Scientist: What are we starting from, and how does it sit?

The target is a DUF4259 domain-containing protein from Cytophagales: MASSDKYTLETAPAERWLDEWRGLGNIGFVEGTLDELLSSTHPDARLCQEALAAAEIVAAANGKPSDGLEEEFLKKTDRFDEDDVEELLDKASSAIDIIMEDSELRDRWASRPDAEDWVAALRDLQNRLK

The starting binder is a nanobody: QVQLVESGGGSVQAGGSLRLSCAASGSFSNSHFKGWYRQAPGKQRELVAAIFSSGTAVYADFVKGRFTISRDNAKNTVYLQMNSLKPEDTAVYYCKAYDSYSLGGRYSGPYWGQGTQVTVSS

Predicted structure:
């Protein structure tokens, strides 16, 4: 896996979220996860990591998947309506802003020596949502 | 600590209906409920229906419009209305929730109920 995937796709909450989404494949689960993040005050690390996985699915639907995203998940995005994907781009980008600025996940990373790698991974994901 | 108690399971003939309930005790809000899962013997637990804090509901493909998830905030309870039941719906049904309180860094969960058996006979 590429090193950036460990920050957005290879965390335990993200892996569990992807396993659950594997059985659904619908855009509603992606949107619901992002909406829950956006409505949260100081979201906890679990929700942040689930939302980052959801944002990776949106980026994939936008034609800009992470290299490490399994083909099975990428194929599920083919069913998404283009107009719905466009709406989710803004939601996903806004969720990443909150995660980086005011979240339990940000608090955990702020004191780590590799915090810059985490920020860079989230910035890369956010760029893929443009 | 939070406890989830499922009820409403039982035996029913194919085509019948059941309504499952999941009541939470403690200082939960209904925004903590994630949804309903099921596990048939020898199979992995699978998501049946999820409900988000917004009220948005999503369903597994096998549901095909037969089930409806809902919640009653006043009763701290989430429901799964199951109609047109089929023998393949036979499983133990679980609800799942998180404690979404994150202030102070203590996150508890996921919480699972003990499960309620649903048996659908042909």
């Amino acid at each position: 896996m590429a090193s950036s995937d460990k920050y957005t796709l290879e965390t335990a909450p993200a892996e569990r979220w992807l396993d659950e989404w594997r059985g659904l494949g619908n855009i509603g689960f992606v949107e619901g996860t992002l909406d829950e993040l956006l409505s949260s005050t100081h979201p906890d690390a679990r929700l942040c990591q689930e939302a980052l996985a959801a944002a990776e699915i949106v980026a994939a639907a936008n034609g800009k998947p992470s290299d490490g995203l399994e083909e099975e998940f990428l194929k599920k995005t083919d069913r998404f309506d283009e107009d719905d994907v466009e709406e989710l781009l803004d939601k996903a980008s806004s969720a990443i802003d909150i995660i980086m600025e005011d979240s339990e996940l940000r608090d955990r990373w702020a004191s780590r020596p590799d915090a810059e790698d985490w920020v860079a991974a989230l910035r890369d994901l956010q760029n893929r949502l443009k | 600590q939070v406890q989830l108690v499922e009820s409403g399971g039982g035996s029913v003939q194919a085509g019948g209906s059941l309504r499952l309930s999941c009541a939470a005790s403690g200082s939960f809000s209904n925004s903590h409920f994630k949804g309903w899962y099921r596990q048939a013997p020898g199979k992995q637990r699978e998501l049946v229906a999820a409900i988000f804090s917004s009220g948005t509901a999503v369903y597994a493909d096998f549901v095909k419009g037969r089930f409806t998830i809902s919640r009653d905030n006043a009763k701290n309870t989430v429901y799964l209305q199951m109609n047109s039941l089929k023998p393949e719906d036979t499983a133990v049904y679980y609800c799942k929730a998180y404690d979404s309180y994150s202030l102070g860094g203590r996150y508890s969960g996921p919480y699972w109920g003990q499960g309620t058996q649903v048996t659908v006979s042909s």

Colleague: All structures and outcomes here come from evaluating modelled interfaces, so they are predictions rather than measurements. Numbering runs sequentially along each chain, not by an antibody scheme, and residues are the binder's unless marked as the target's.

K34, L47, F52 and V58 gather around target F29, on a helix. Framework Y37 hydrogen-bonds to target E20, which also forms a salt bridge with binder K96. In CDR3, Y98 and Y107 rest against target R46.

Scientist: What does Y98→R/Y107→P do?

Colleague: It ranks lower than the start, which remains our reference, the best design so far. Both tyrosines lie against target R46, and Y107 hydrogen-bonds to it. Losing those rings may hurt, but the variant cannot be placed reliably.

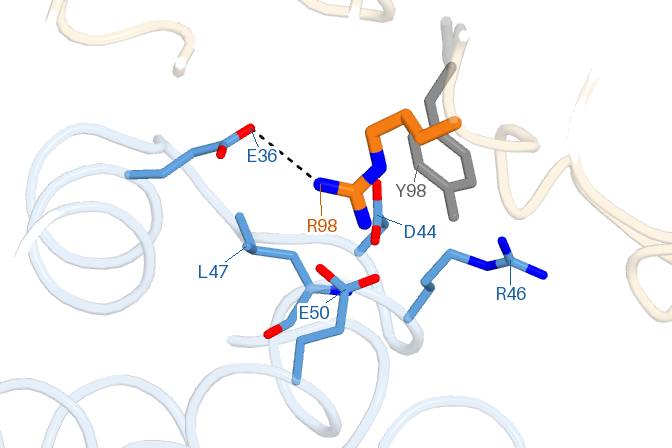
Y98→R near target R46 and E50, with the old side chain gray, the new one orange and target residues blue. Dashes in these pictures mark polar contacts in a single prediction; some don't hold up in repeat predictions, and the text doesn't count them.

Scientist: And Y101→S/L103→P/P110→E?

Colleague: Predicted affinity increases, making this the reference. Positions 101 and 103 have no stable contact before or after. E110 newly grazes target R16 and R46, so charge attraction may contribute.

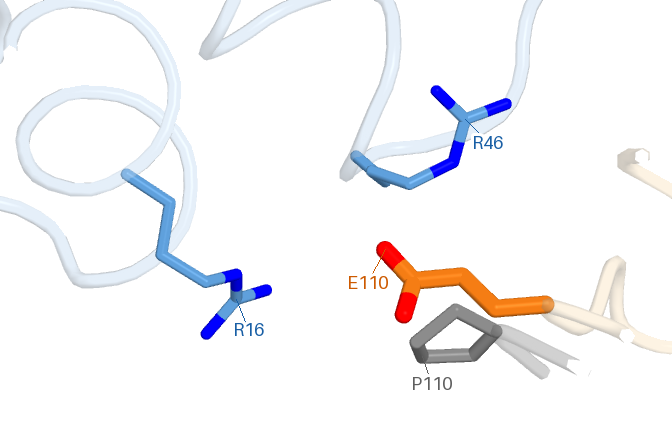
P110→E with target R16 and R46.

Scientist: How about F52→L/V58→I/Y98→R?

Colleague: It ranks far lower, with no dependable pose. In the reference, F52 covers target F29 and G32, V58 meets target G28 and F29, and Y98 meets target R46. Both patches change together, so the cause is unclear.

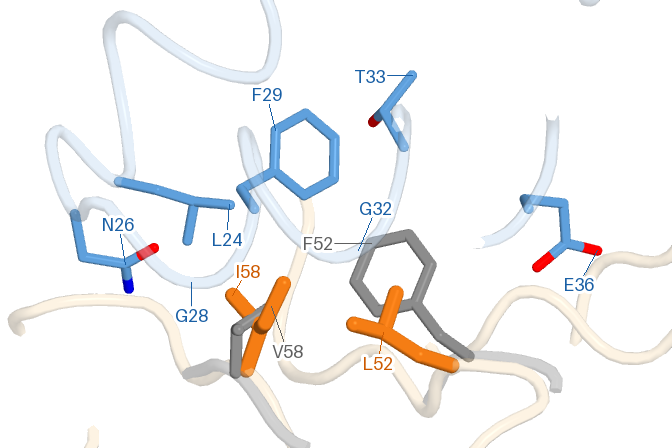
F52→L/V58→I overlaid on the earlier pose, by target G28, F29 and G32.

Scientist: What happens with F52→G/V58→Y?

Colleague: This is a much poorer predicted binder, and its placement is uncertain. Glycine removes the ring covering target F29 and G32, and a tyrosine at 58 apparently cannot stand in for it.

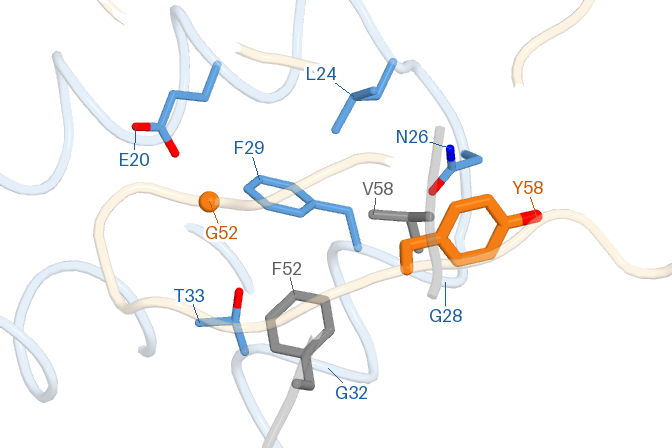
F52→G/V58→Y near target G28, F29 and G32.

Scientist: And S53→K/Y59→M?

Colleague: It is predicted to be harmless, ranking about level, so the reference stays. Position 53 trades its hydrogen bonds to target E36 for a glancing touch. Meanwhile M59 gains a backbone hydrogen bond to target N26, and A50 meets target F29. The losses and gains may cancel.

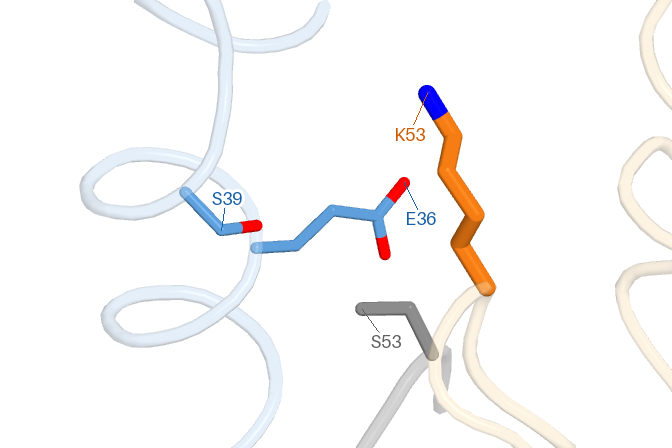
S53→K beside target E36 and S39.

Scientist: What about F52→W/S53→G/A57→I/S101→P?

Colleague: Predicted affinity decreases. W52 extends to target E36, P101 reaches target P43 and D44, and I57 stays uninvolved. However, G53 loses the hydrogen bonds to target E36, and V58 leaves target F29. Those losses may outweigh the added packing.

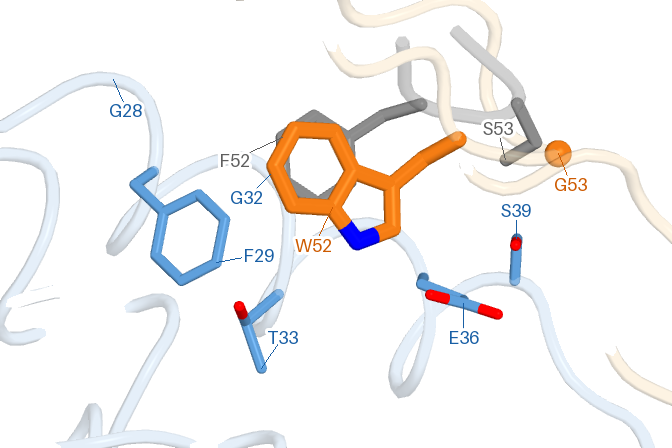
F52→W/S53→G with target F29, G32 and E36.

Scientist: How does H32→T/F52→L/S53→L/Y59→L fare?

Colleague: It ranks far lower, and no trustworthy pose emerges. H32 and Y59 contribute little contact in the reference, so the likelier costs are the F52 ring and the S53 hydroxyl beside target E36.

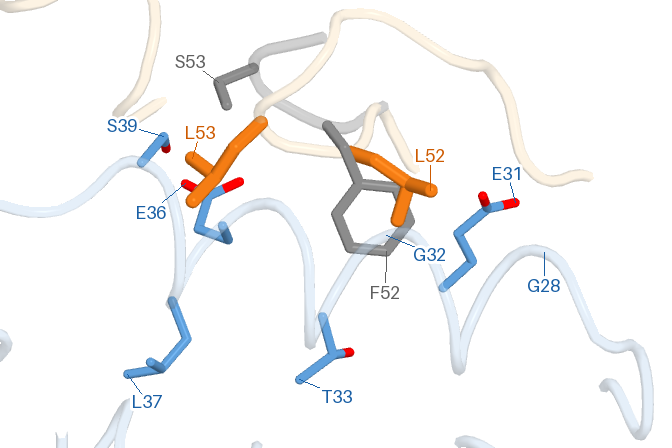
F52→L/S53→L overlaid on the earlier pose, by target G32 and E36.

Scientist: And F52→N/S53→T/S108→P?

Colleague: It is predicted to be very harmful. Its contacts are unresolved, but polar asparagine seems a poor replacement for a ring against target F29. Proline could also constrain CDR3 where S108 brushes target D44.

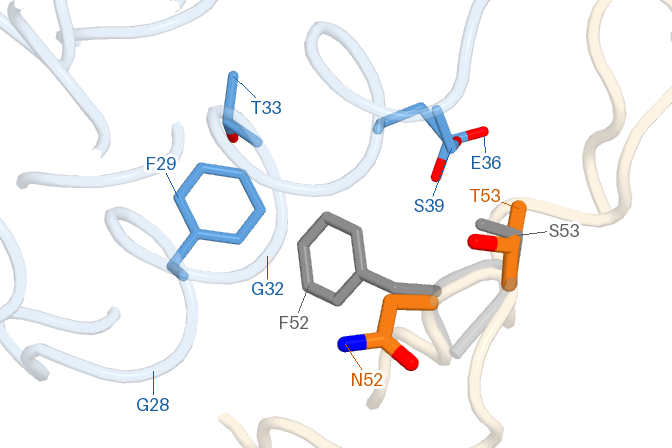
F52→N/S53→T overlaid on the earlier pose, near target F29 and E36.

Scientist: What comes of H32→S/T56→I/S102→G/S108→A?

Colleague: It ranks higher and becomes the reference. The direct changes explain little: I56 just reaches target D35, A108 loses a faint touch on target D44, and positions 32 and 102 remain uninvolved. Elsewhere, Y98 gains a hydrogen bond to target E50 and R106 settles against target E104, suggesting a shift in CDR3.

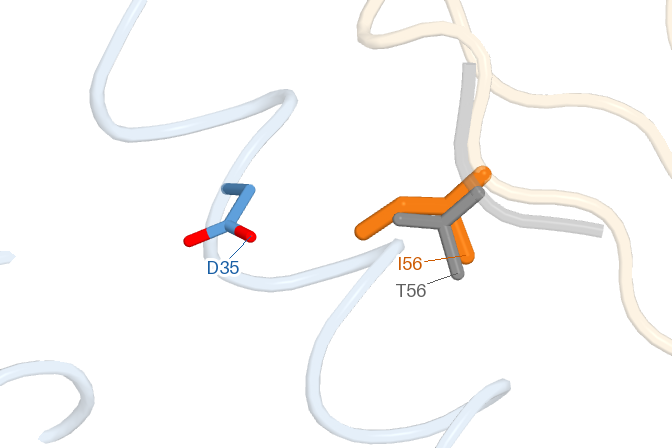
T56→I beside target D35.

Scientist: What about F52→H/S100→R/G105→K/Y107→I?

Colleague: Predicted affinity decreases sharply, with no reliable placement. A more polar ring replaces F52, and the Y107 ring against target D44 and R46 disappears. Adding positive charges at positions that skim target D44 evidently does not compensate.

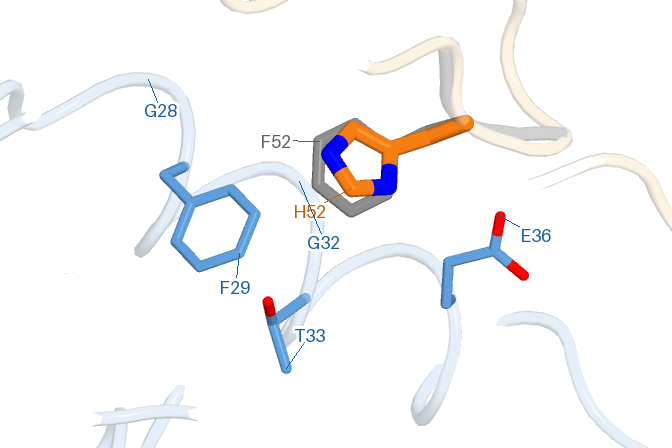
F52→H overlaid on the earlier pose, with target F29, G32 and E36.

Scientist: And N30→S/Y98→G?

Colleague: That ranks much lower. Position 30 has no lasting contact either way, whereas G98 gives up both the packing against target R46 and the hydrogen bond to target E50. Contacts with target N26, F29 and E104 also vanish, so emptying position 98 may unsettle the wider interface.

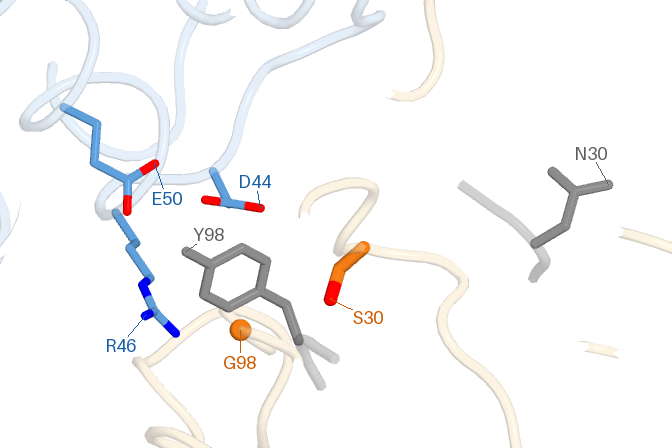
N30→S/Y98→G, with target D44, R46 and E50.

Scientist: How does S31→F/R106→H compare?

Colleague: It is a better predicted binder and takes over as the reference. The contacts don't explain why. Position 31 stays off the target, H106 loses arginine's salt bridge to target E104, and K96 loses its bridge to target E20.

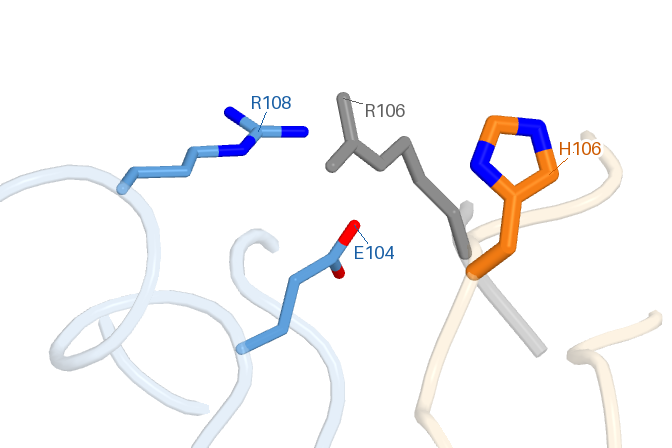
R106→H near target E104 and R108.

Scientist: What does A57→I/Y98→K/S100→V do?

Colleague: Predicted affinity increases, and all three substitutions carry forward. Position 98 exchanges packing against target R46 for salt bridges to target E36 and E50. Position 100 drops its hydrogen bond to target D44 and nestles against target E36, S40 and L47, with a backbone hydrogen bond to that serine. I57 makes no steady contact, and S32 replaces S53 in bonding to target E36. Charge pairing and new packing plausibly both help.

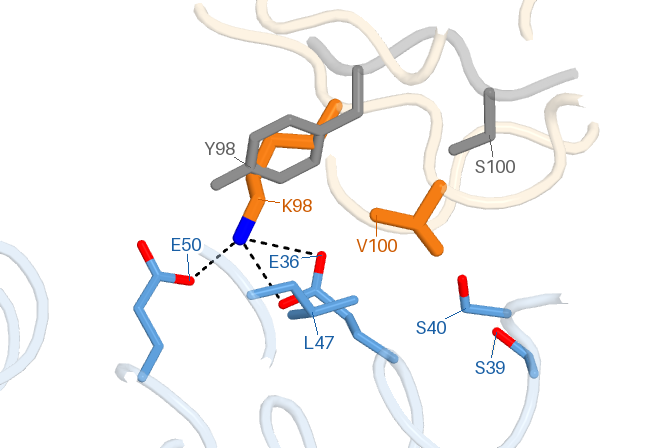
Y98→K/S100→V with target E36, S40, L47 and E50, the old binder overlaid on the new pose.

Scientist: And F52→W/V100→T?

Colleague: It ranks lower. W52 adds hydrogen bonds to target E36 and the backbone of target G32, but T100 only skims the patch that valine fills. D61 also loses its backbone bond to target G23. Threonine's polarity or tryptophan's bulk could be responsible.

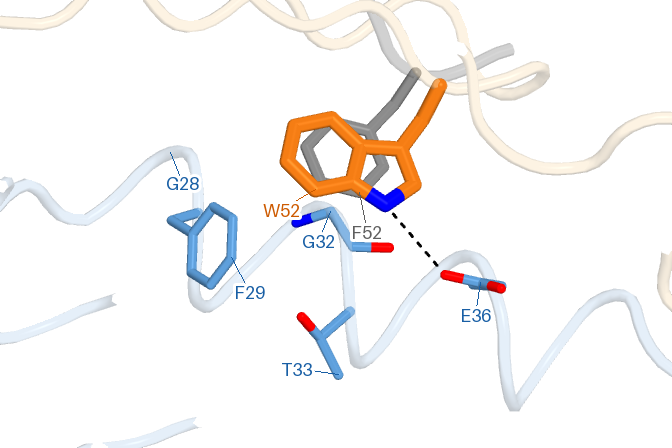
F52→W beside target F29, G32 and E36.

Scientist: How about F52→S/S54→R/G104→R?

Colleague: This is a far poorer predicted binder, without a credible pose. Serine removes the ring at 52, while arginine replaces the small S54 that hydrogen-bonds to target D35. Both seem likelier costs than changing G104, which only grazes target H42.

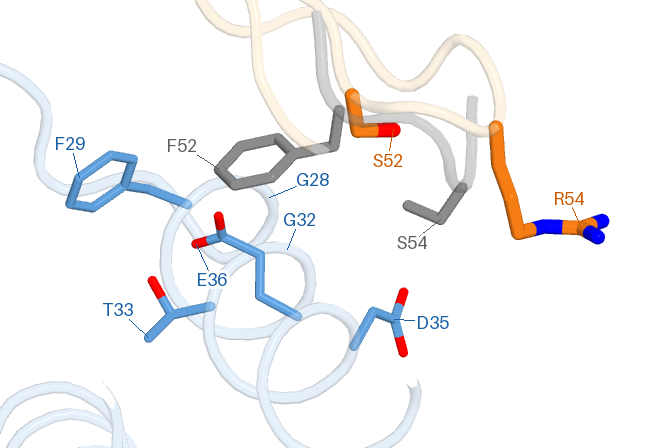
F52→S/S54→R overlaid on the earlier pose, near target F29 and D35.

Scientist: What happens with H106→I/Y107→P?

Colleague: The pair is predicted to be helpful and joins the reference. Neither position holds the target before or after. However, S101 gains a backbone-to-backbone hydrogen bond with target T41 and A108 meets target D44, while V100 loses its bond to target S40. The loop may be reshaped. Y107 has no stable contacts to lose here, unlike in the starting design, which may be why proline now fits.

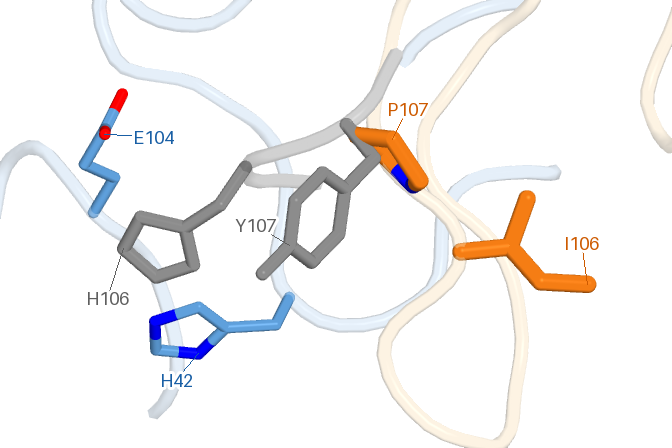
H106→I/Y107→P with target H42 and E104.

Scientist: And K34→T/F52→W/S54→N?

Colleague: It ranks far lower. W52 again adds hydrogen bonds, N54 keeps a bond to target D35 but loses the packing, and position 34 has no steady contact either way. K96 regains target E20, yet contacts with target G23, S40 and T41 disappear, and E110 approaches the like-charged target E50. The binder may be sitting less favorably overall.

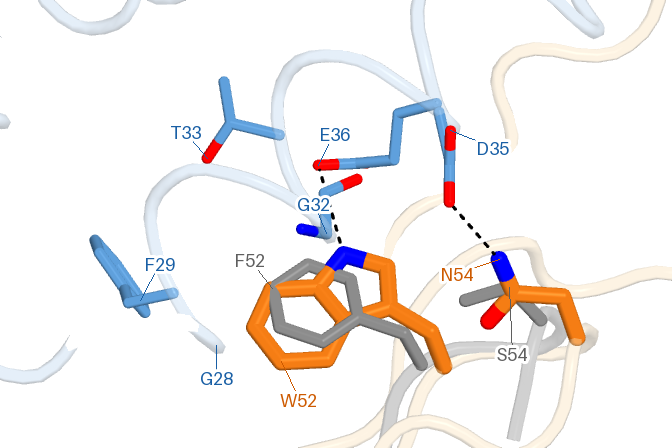
F52→W/S54→N near target G32, D35 and E36.

Scientist: Which design comes out best?

Colleague: The reference that gains H106→I/Y107→P, which ranks far above the start and has a confidently predicted interface.

Its sequence is: QVQLVESGGGSVQAGGSLRLSCAASGSFSNFSFKGWYRQAPGKQRELVAAIFSSGIIVYADFVKGRFTISRDNAKNTVYLQMNSLKPEDTAVYYCKAKDVSGPGGIPAGEYWGQGTQVTVSS

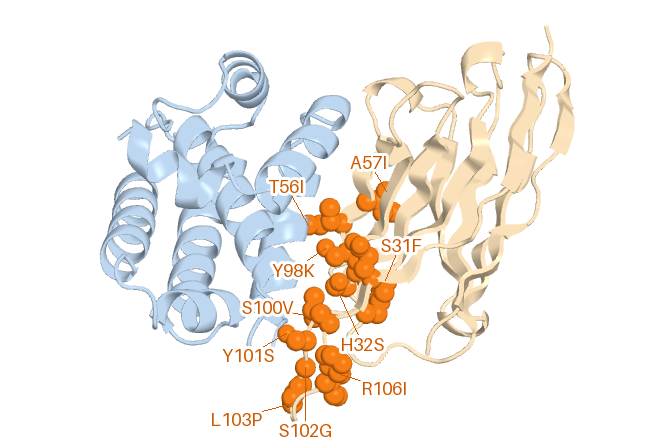
The whole final complex, with the target pale blue, the binder pale orange and side chains that differ from the start as orange spheres.

Scientist: So what does this target want from a binder?

Colleague: The predictions favor a hydrophobic cluster of L47, F52 and V58 around target F29, with I56 alongside. They favor small hydrogen-bonding residues, S32 and S54, at target E36 and D35, while framework Y37 and D61 hold target E20 and G23.

In CDR3, they favor lysine at 98 between target E36 and E50, valine at 100 against target L47, and glutamate at 110 opposite target R46. The loop should also bring the S101 backbone to target T41.

They argue against replacing F52, since every variant that does so ranks lower, even when tryptophan adds hydrogen bonds. Variants with glycine or arginine at 98 also fall, so positive charge there is no guarantee. Because the substitutions always come in groups, these preferences for individual residues remain inferences.